# Reading a minibinder interface with VSAL_I2591

The starting design is a 63-residue minibinder with an N-terminal helix followed by four strands. How it sits on its target, the UPF0231 protein VSAL_I2591 from *Aliivibrio salmonicida*, is uncertain, because the prediction gives it no reliable placement. All structures and binding outcomes here are computed by a structure prediction model rather than measured.

Target sequence: MDYEFKKNTLDGTYHANFSMGHEAMGRWLVEDVAKDTELLAELYKQIAAVKNTQDEWKLSGKVMTLVLTDQEVIVQENALFENSEEEFEEDIHIYDDECISVCGLEDFETMLQSWEAFIRRF

Starting binder: SEEILKKLEEEEGYVMAPFKRVREGDYIYTYYYIYDFNDNLLFYEVYEYDEKTKKEKYLYIGQ

Predicted starting complex, target first:
Amino acid sequence: MDYEFKKNTLDGTYHANFSMGHEAMGRWLVEDVAKDTELLAELYKQIAAVKNTQDEWKLSGKVMTLVLTDQEVIVQENALFENSEEEFEEDIHIYDDECISVCGLEDFETMLQSWEAFIRRF
Amino acid sequence: SEEILKKLEEEEGYVMAPFKRVREGDYIYTYYYIYDFNDNLLFYEVYEYDEKTKKEKYLYIGQ
Repeated sequence: MDYEFKKNTLDGTYHANFSMGHEAMGRWLVEDVAKDTELLAELYKQIAAVKNTQDEWKLSGKVMTLVLTDQEVIVQENALFENSEEEFEEDIHIYDDECISVCGLEDFETMLQSWEAFIRRF
Repeated sequence: SEEILKKLEEEEGYVMAPFKRVREGDYIYTYYYIYDFNDNLLFYEVYEYDEKTKKEKYLYIGQ
């Protein structure tokens, strides 16, 4: 999983570019984590809590849902869960790689540390 | 380094990509590369993490 973080100084917005298959991770980071340092602290705590366990920790954000386990971290769009309650209009949304991202727990922690360094500087 | 940081306020934006992490003994060094929107390297920063104290320290800025 590779990534770049971007700050636009004209409008003050943050963006993230993630490698193929991890676009959902980038959207989650910018939209649900953003500059929320209290959430970052909670994430580090929960990362430590799931290490070497069979436990799962889940966080439902505004756009994405995060699932932490010792084995992997999953981010996926909330729309996939919300649409299960609606009757299908004839458009069946096929699940694609832009809706879900999976990475290792250590890679996820490293990514969060890099994001924190970026928002702290810029 | 203060001059570099002040001149950065004039840029349209910044792009940061982690370059590498290097372990040396009880320390981890993280290198962050900072670019403008045209892929020109503006500078890099180096952080030191002390695994014994669990404290991170900004070391220096380079070009």

Every mutation is in the binder, and target residues are always marked as such. Each mutant is built on and compared with the baseline, meaning the best design up to that point.

## The binder's sheet and the loop leading into it

Given Ile34→Met/Tyr58→Trp, the model expects diminished binding. These mutations put a flexible side chain on strand 2 and a larger ring on strand 4. Neither design is placed reliably, so contacts cannot explain the loss or assign it to either change.

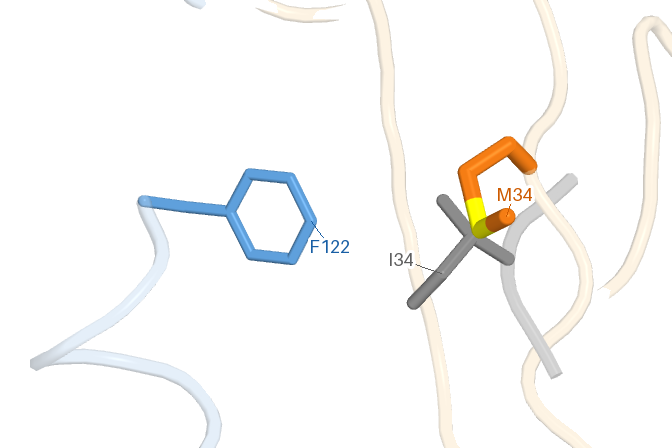
Ile34→Met beside target Phe122, with the old side chain in gray, the new one in orange and the target in blue. Here and below, any dashes link polar atoms that lie close in one sampled model; only those that persist from model to model count as bonds in the text.

Carrying Val15→Leu, the binder is predicted to bind less well than the baseline. Leucine is longer and lacks the β-branching that suits valine to a strand. That could matter in strand 1, but there is no dependable interface to check the idea against.

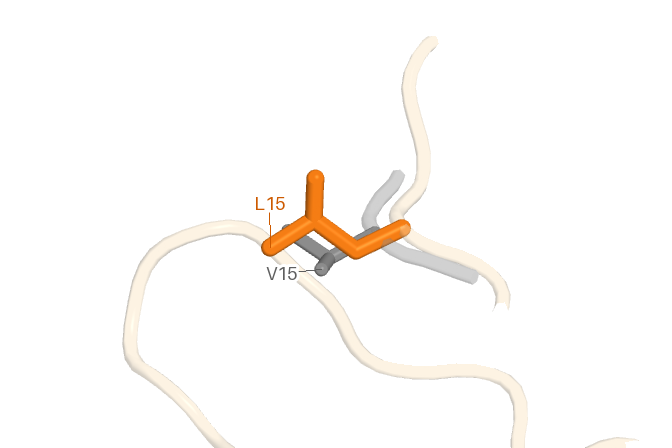
Val15→Leu, with the old binder laid onto the new pose and no target residue near enough to draw.

Predicted binding strength for Met16→Val seems about level with the baseline. Trading a long, flexible side chain for a short, branched one on strand 1 leaves the docking just as uncertain, and methionine stays.

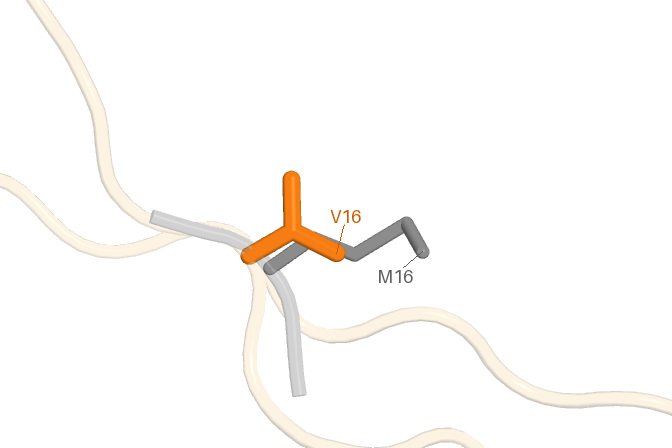
Met16→Val, with the old binder overlaid on the new pose and no target residue within drawing range.

Binding-wise, the Glu12→Tyr/Tyr32→Phe mutant is modelled as impaired. The loop swaps a charge for an aromatic ring, while strand 2 loses a hydroxyl. With the placement still unresolved, no particular contact can be blamed.

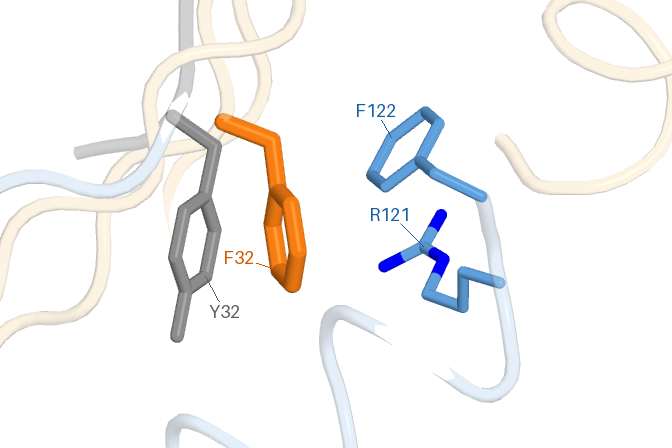
Tyr32→Phe near target Arg121 and Phe122, with the old binder overlaid on the new pose.

Following Gly13→Tyr/Met16→Leu, predicted binding is reduced. Both sit on strand 1, where replacing glycine restricts the backbone and adds bulk, and leucine changes the shape of a hydrophobic side chain. Their effects cannot be separated, and the starting design remains the baseline.

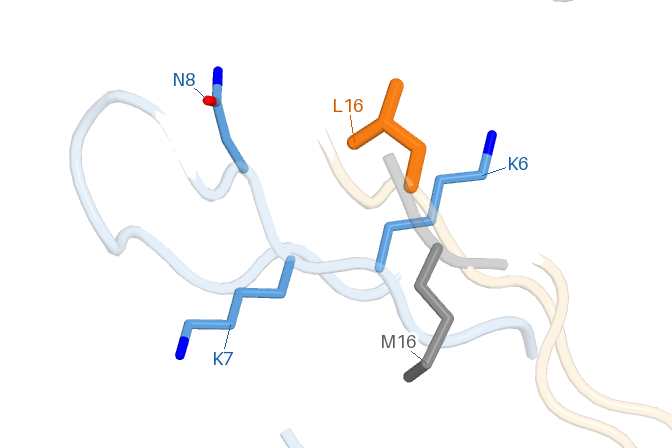
Met16→Leu near target Lys6, Lys7 and Asn8, with the old binder overlaid on the new pose.

The call on Ala17→Arg is a predicted affinity gain, and this mutant becomes the baseline. The binder now has a defined placement, with Arg17 on strand 1 lying against target Glu4 and forming a salt bridge to it. Alanine has neither the reach nor the charge for this. The pairing plausibly helps fix the register of strand 1, whose backbone hydrogen-bonds to target Phe5 and Lys7.

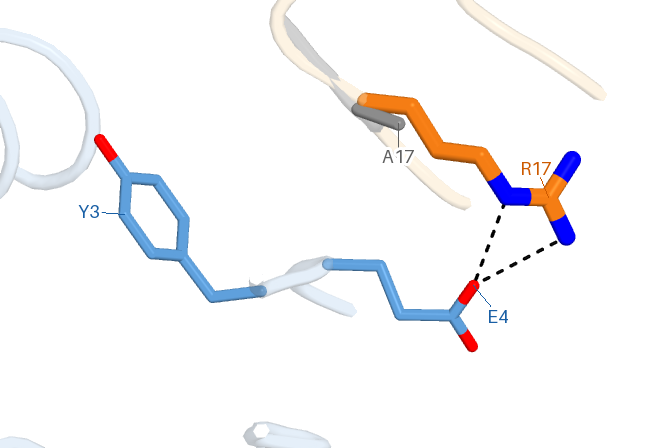
Ala17→Arg beside target Tyr3 and Glu4.

## Along the target's N-terminal strand and C-terminal end

Given Leu8→Met/Glu45→Asp, the model expects greatly diminished binding. In the baseline, Leu8 on the helix rests against target Phe122, while Glu45 on strand 3 lies against target Arg121 and forms a salt bridge with it. The mutant has no reliable placement. Two contacts with adjacent target residues are altered at once, so this result alone cannot single out either mutation.

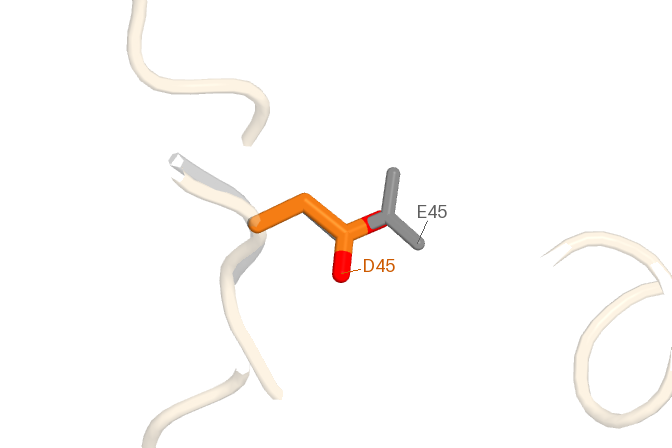
Glu45→Asp, with the old binder overlaid on the new pose and no target residue close enough to show.

Carrying Tyr14→Asp, the binder is severely impaired in predicted binding. Tyr14 on strand 1 pairs its backbone with target Lys7 and sets its ring against target Thr9 and Phe122. With aspartate, the docking becomes uncertain. A short, charged residue with low strand propensity is probably a poor match for both jobs.

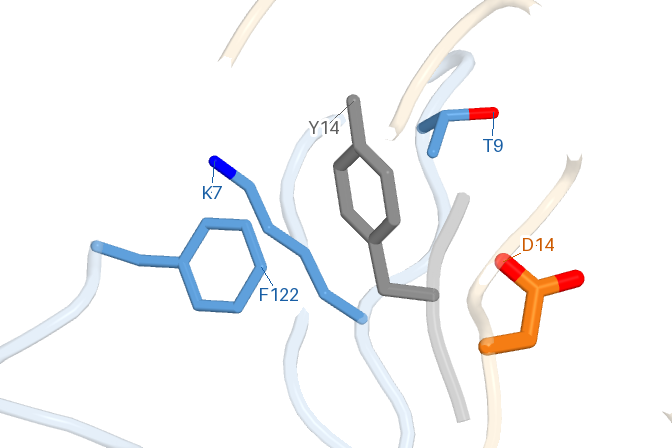
Tyr14→Asp with target Lys7, Thr9 and Phe122.

Computed binding strength for Met16→Thr is far below the baseline. Met16 makes a backbone hydrogen bond to target Phe5 and fits among target Phe5, Ser114 and Phe118, whereas the mutant has no settled position. Threonine may be too short and polar for this largely aromatic patch. Similarly sized valine makes little difference in the starting design, but there it has no defined interface to lose.

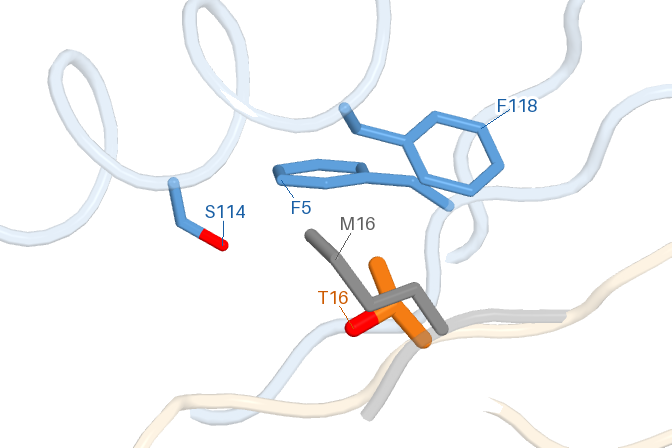
Met16→Thr with target Phe5, Ser114 and Phe118.

In binding terms, Pro18→Trp is predicted to be heavily impaired. Pro18, further along strand 1, sits against target Tyr3, a common pairing of proline with an aromatic ring. Tryptophan adds considerable bulk and removes proline's backbone constraint, and either could explain why the model no longer places the binder with confidence.

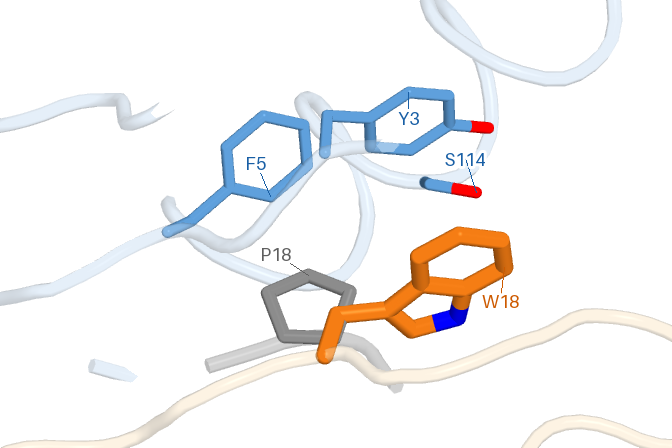
Pro18→Trp near target Tyr3, Phe5 and Ser114, with the old binder overlaid on the new pose.

Following Glu11→Ala/Glu45→Asp, modelled binding is enhanced, and both mutations are carried forward. Loop residue 11 hydrogen-bonds to target Thr9 through its backbone, so alanine keeps that bond. Asp45 retains the salt bridge to target Arg121 but gives up glutamate's packing there. Elsewhere, Glu12 loses contact with target Leu10, Met16 stops packing against target Phe5, and Glu56 comes near the like charge of target Glu116. These contacts do not account for the gain.

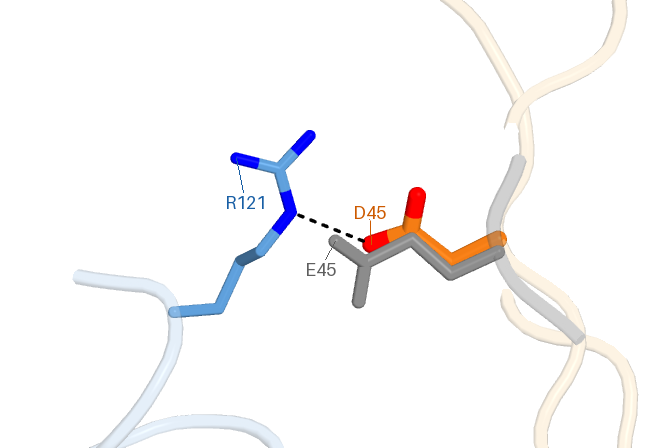
Glu45→Asp beside target Arg121.

The call on Val15→Glu/Met16→Ile is a large predicted affinity loss. Val15 lies across target Glu4 and Lys6, and Met16 in this baseline reaches target Phe118 and Phe122. The mutant loses its defined placement. Glutamate might be repelled by target Glu4, or branched isoleucine might lack methionine's reach, but the double mutant cannot distinguish these.

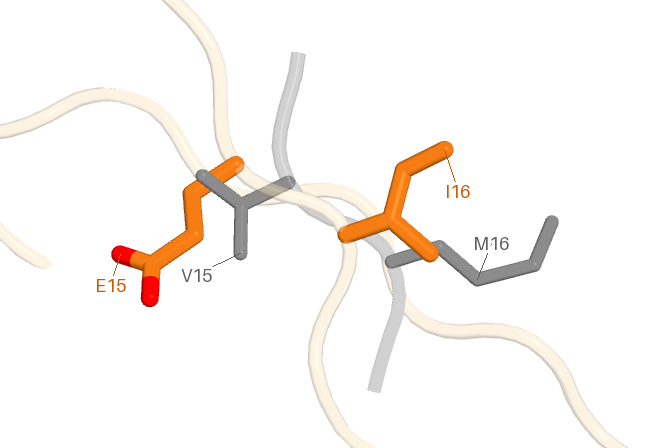
Val15→Glu/Met16→Ile, with the old binder overlaid on the new pose and no target residue in drawing range.

## Around the target's last helix and the binder's helix

Given Ile34→Phe, the model expects weaker binding. Ile34 on strand 2 contacts target Phe122, while phenylalanine meets target Phe118 and Arg121 instead. Some contacts appear elsewhere, including Leu8 with target Phe122. However, Tyr32 loses its hydrogen bond to target Ser114, Arg21 leaves target Thr110, and Phe37 leaves target Asn8. The larger ring may shift how the whole sheet sits.

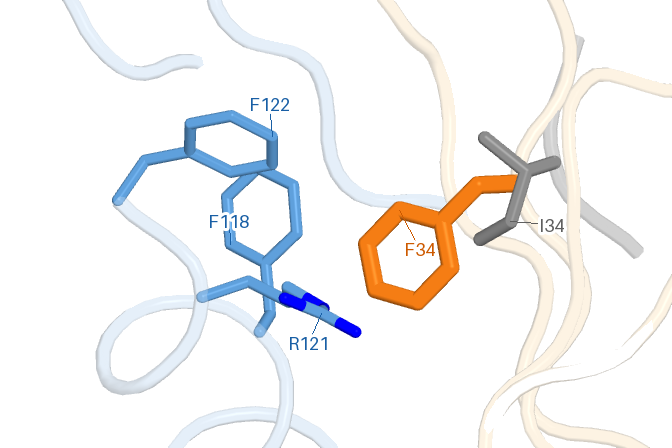
Ile34→Phe with target Phe118, Arg121 and Phe122.

Carrying Glu56→Ser, the binder is essentially unchanged in predicted binding, so Glu56 stays. Serine removes the like-charge pairing between strand 4 and target Glu116 and makes no lasting contact itself. Glu12 regains target Leu10, among other gains, while Arg21 loses a hydrogen bond to target Gln113. Either the repulsion costs little or the changes roughly cancel.

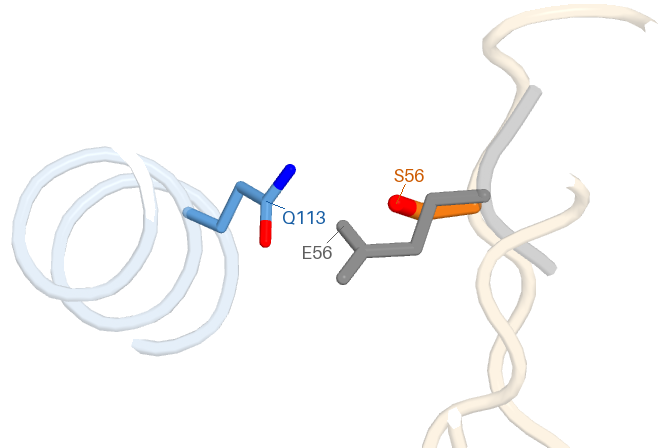
Glu56→Ser near target Gln113.

Predicted binding strength for Leu8→Met is higher than the baseline's, and the mutation is kept. Leu8 only grazes target Phe122 here, and methionine lightly brushes both target Arg121 and Phe122. The benefit may be indirect: Met16 returns to target Phe5, Glu12 returns to target Leu10, and Glu56 is no longer close to target Glu116, although Tyr32 loses target Ala117.

This design differs from the much poorer Leu8→Met/Glu45→Asp mutant only in having Ala11. That comparison isolates Glu11→Ala as important in this background, even though its contact runs through the backbone.

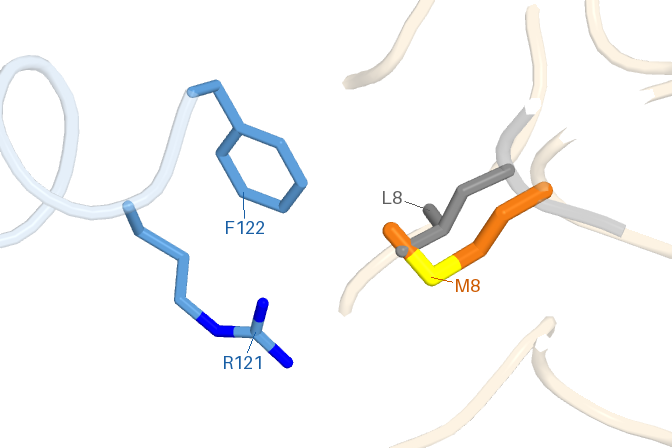
Leu8→Met with target Arg121 and Phe122.

Binding-wise, Glu10→Lys is modelled as slightly impaired. Neither side chain at this helix position holds a steady contact with the target. Met16 trades packing against target Phe5 for target Phe122, while Asp45 and Tyr47 gain contacts with the target helix. These scattered shifts offer no clear cause for the small loss.

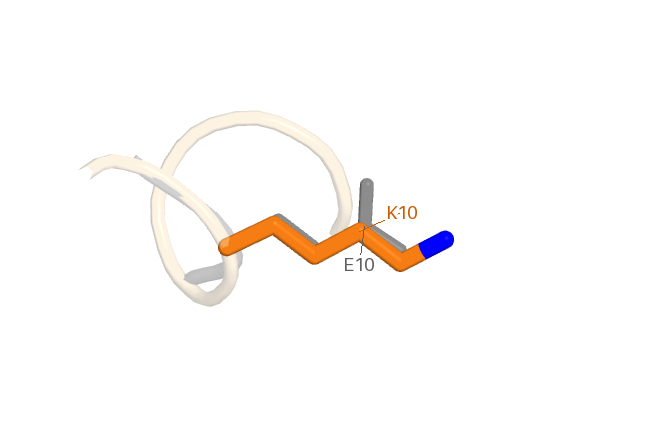
Glu10→Lys, with no target residue near enough to draw.

## The site between target Thr9 and Phe122

Following Tyr14→Lys, expected binding is reduced. Lysine keeps the backbone bond to target Lys7 and still touches target Phe122, but it hydrogen-bonds to target Thr9 where tyrosine packs against it. Met16 and Phe19 gain contacts with the target helix, while Tyr32 loses its bond to target Ser114 and Glu12 leaves target Leu10. Lysine's hydrocarbon stem probably replaces part of the ring's surface, which would fit a milder loss than with aspartate.

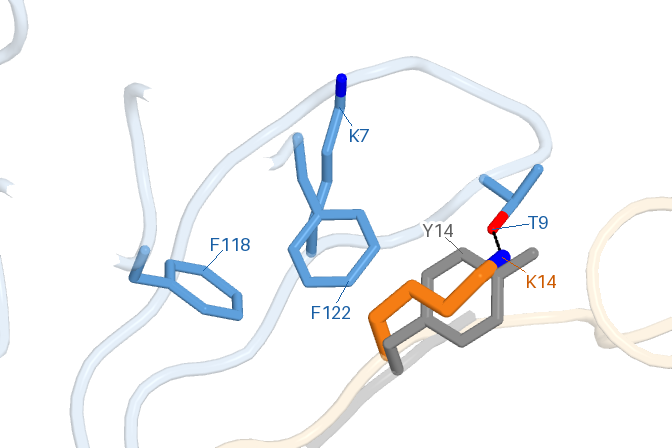
Tyr14→Lys with target Lys7, Thr9, Phe118 and Phe122.

The call on Tyr14→Leu is a slight predicted affinity gain, enough to make it the baseline. Leucine preserves the backbone bond to target Lys7 and the packing against target Thr9 and Phe122. Met8 now settles against target Phe122, Phe37 reaches target Lys6, and Tyr58 hydrogen-bonds to target Arg121, which Phe43 no longer contacts. Together, the substitutions at position 14 suggest that it needs an uncharged, hydrophobic side chain, with the ring being optional.

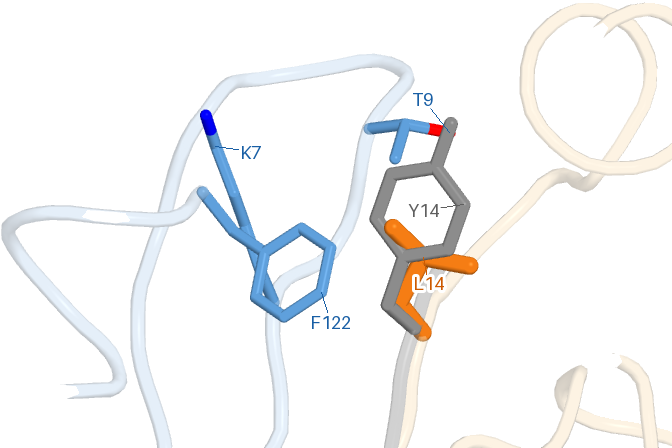
Tyr14→Leu with target Lys7, Thr9 and Phe122.

## The interface as a whole

The best design overall carries Leu8→Met/Glu11→Ala/Tyr14→Leu/Ala17→Arg/Glu45→Asp. Its predicted binding is far better than that of the start, and its interface is modelled with confidence.

Final binder: SEEILKKMEEAEGLVMRPFKRVREGDYIYTYYYIYDFNDNLLFYDVYEYDEKTKKEKYLYIGQ

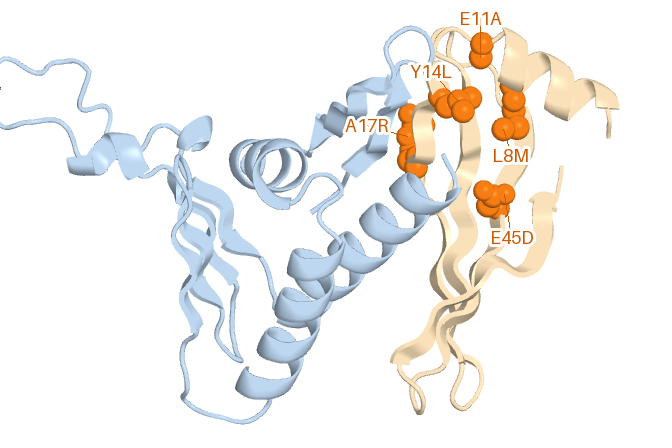
The final complex, with the target in pale blue, the binder in pale orange and the side chains that differ from the start as orange spheres.

The predictions favor a binder that pairs one strand with the target's N-terminal strand, using backbone hydrogen bonds from positions 14 and 16 to target Lys7 and Phe5. Along that strand, they prefer leucine or tyrosine at 14, valine at 15, long and flexible methionine at 16 for target Phe5 and Phe118, and compact proline at 18 against target Tyr3. Arginine at 17, opposite target Glu4, is the single change that takes the starting design to a defined placement.

At the target's C-terminal end, the favored design surrounds target Phe122 with the hydrophobic side chains of Met8, Leu14, Ile34 and Phe43. It meets target Arg121 with an acid at 45 and a hydrogen bond from Tyr58, while Arg21 and Tyr32 bond to target Gln113 and Ser114. Context matters here, since Met8 and Asp45 together fare well with alanine at 11 and badly with glutamate.

The predictions argue against a charge at 14, a short polar residue at 16, and bulky aromatics at 18 or 34. Changing Val15 and Met16 together to an acid and a branched residue is also strongly disfavored.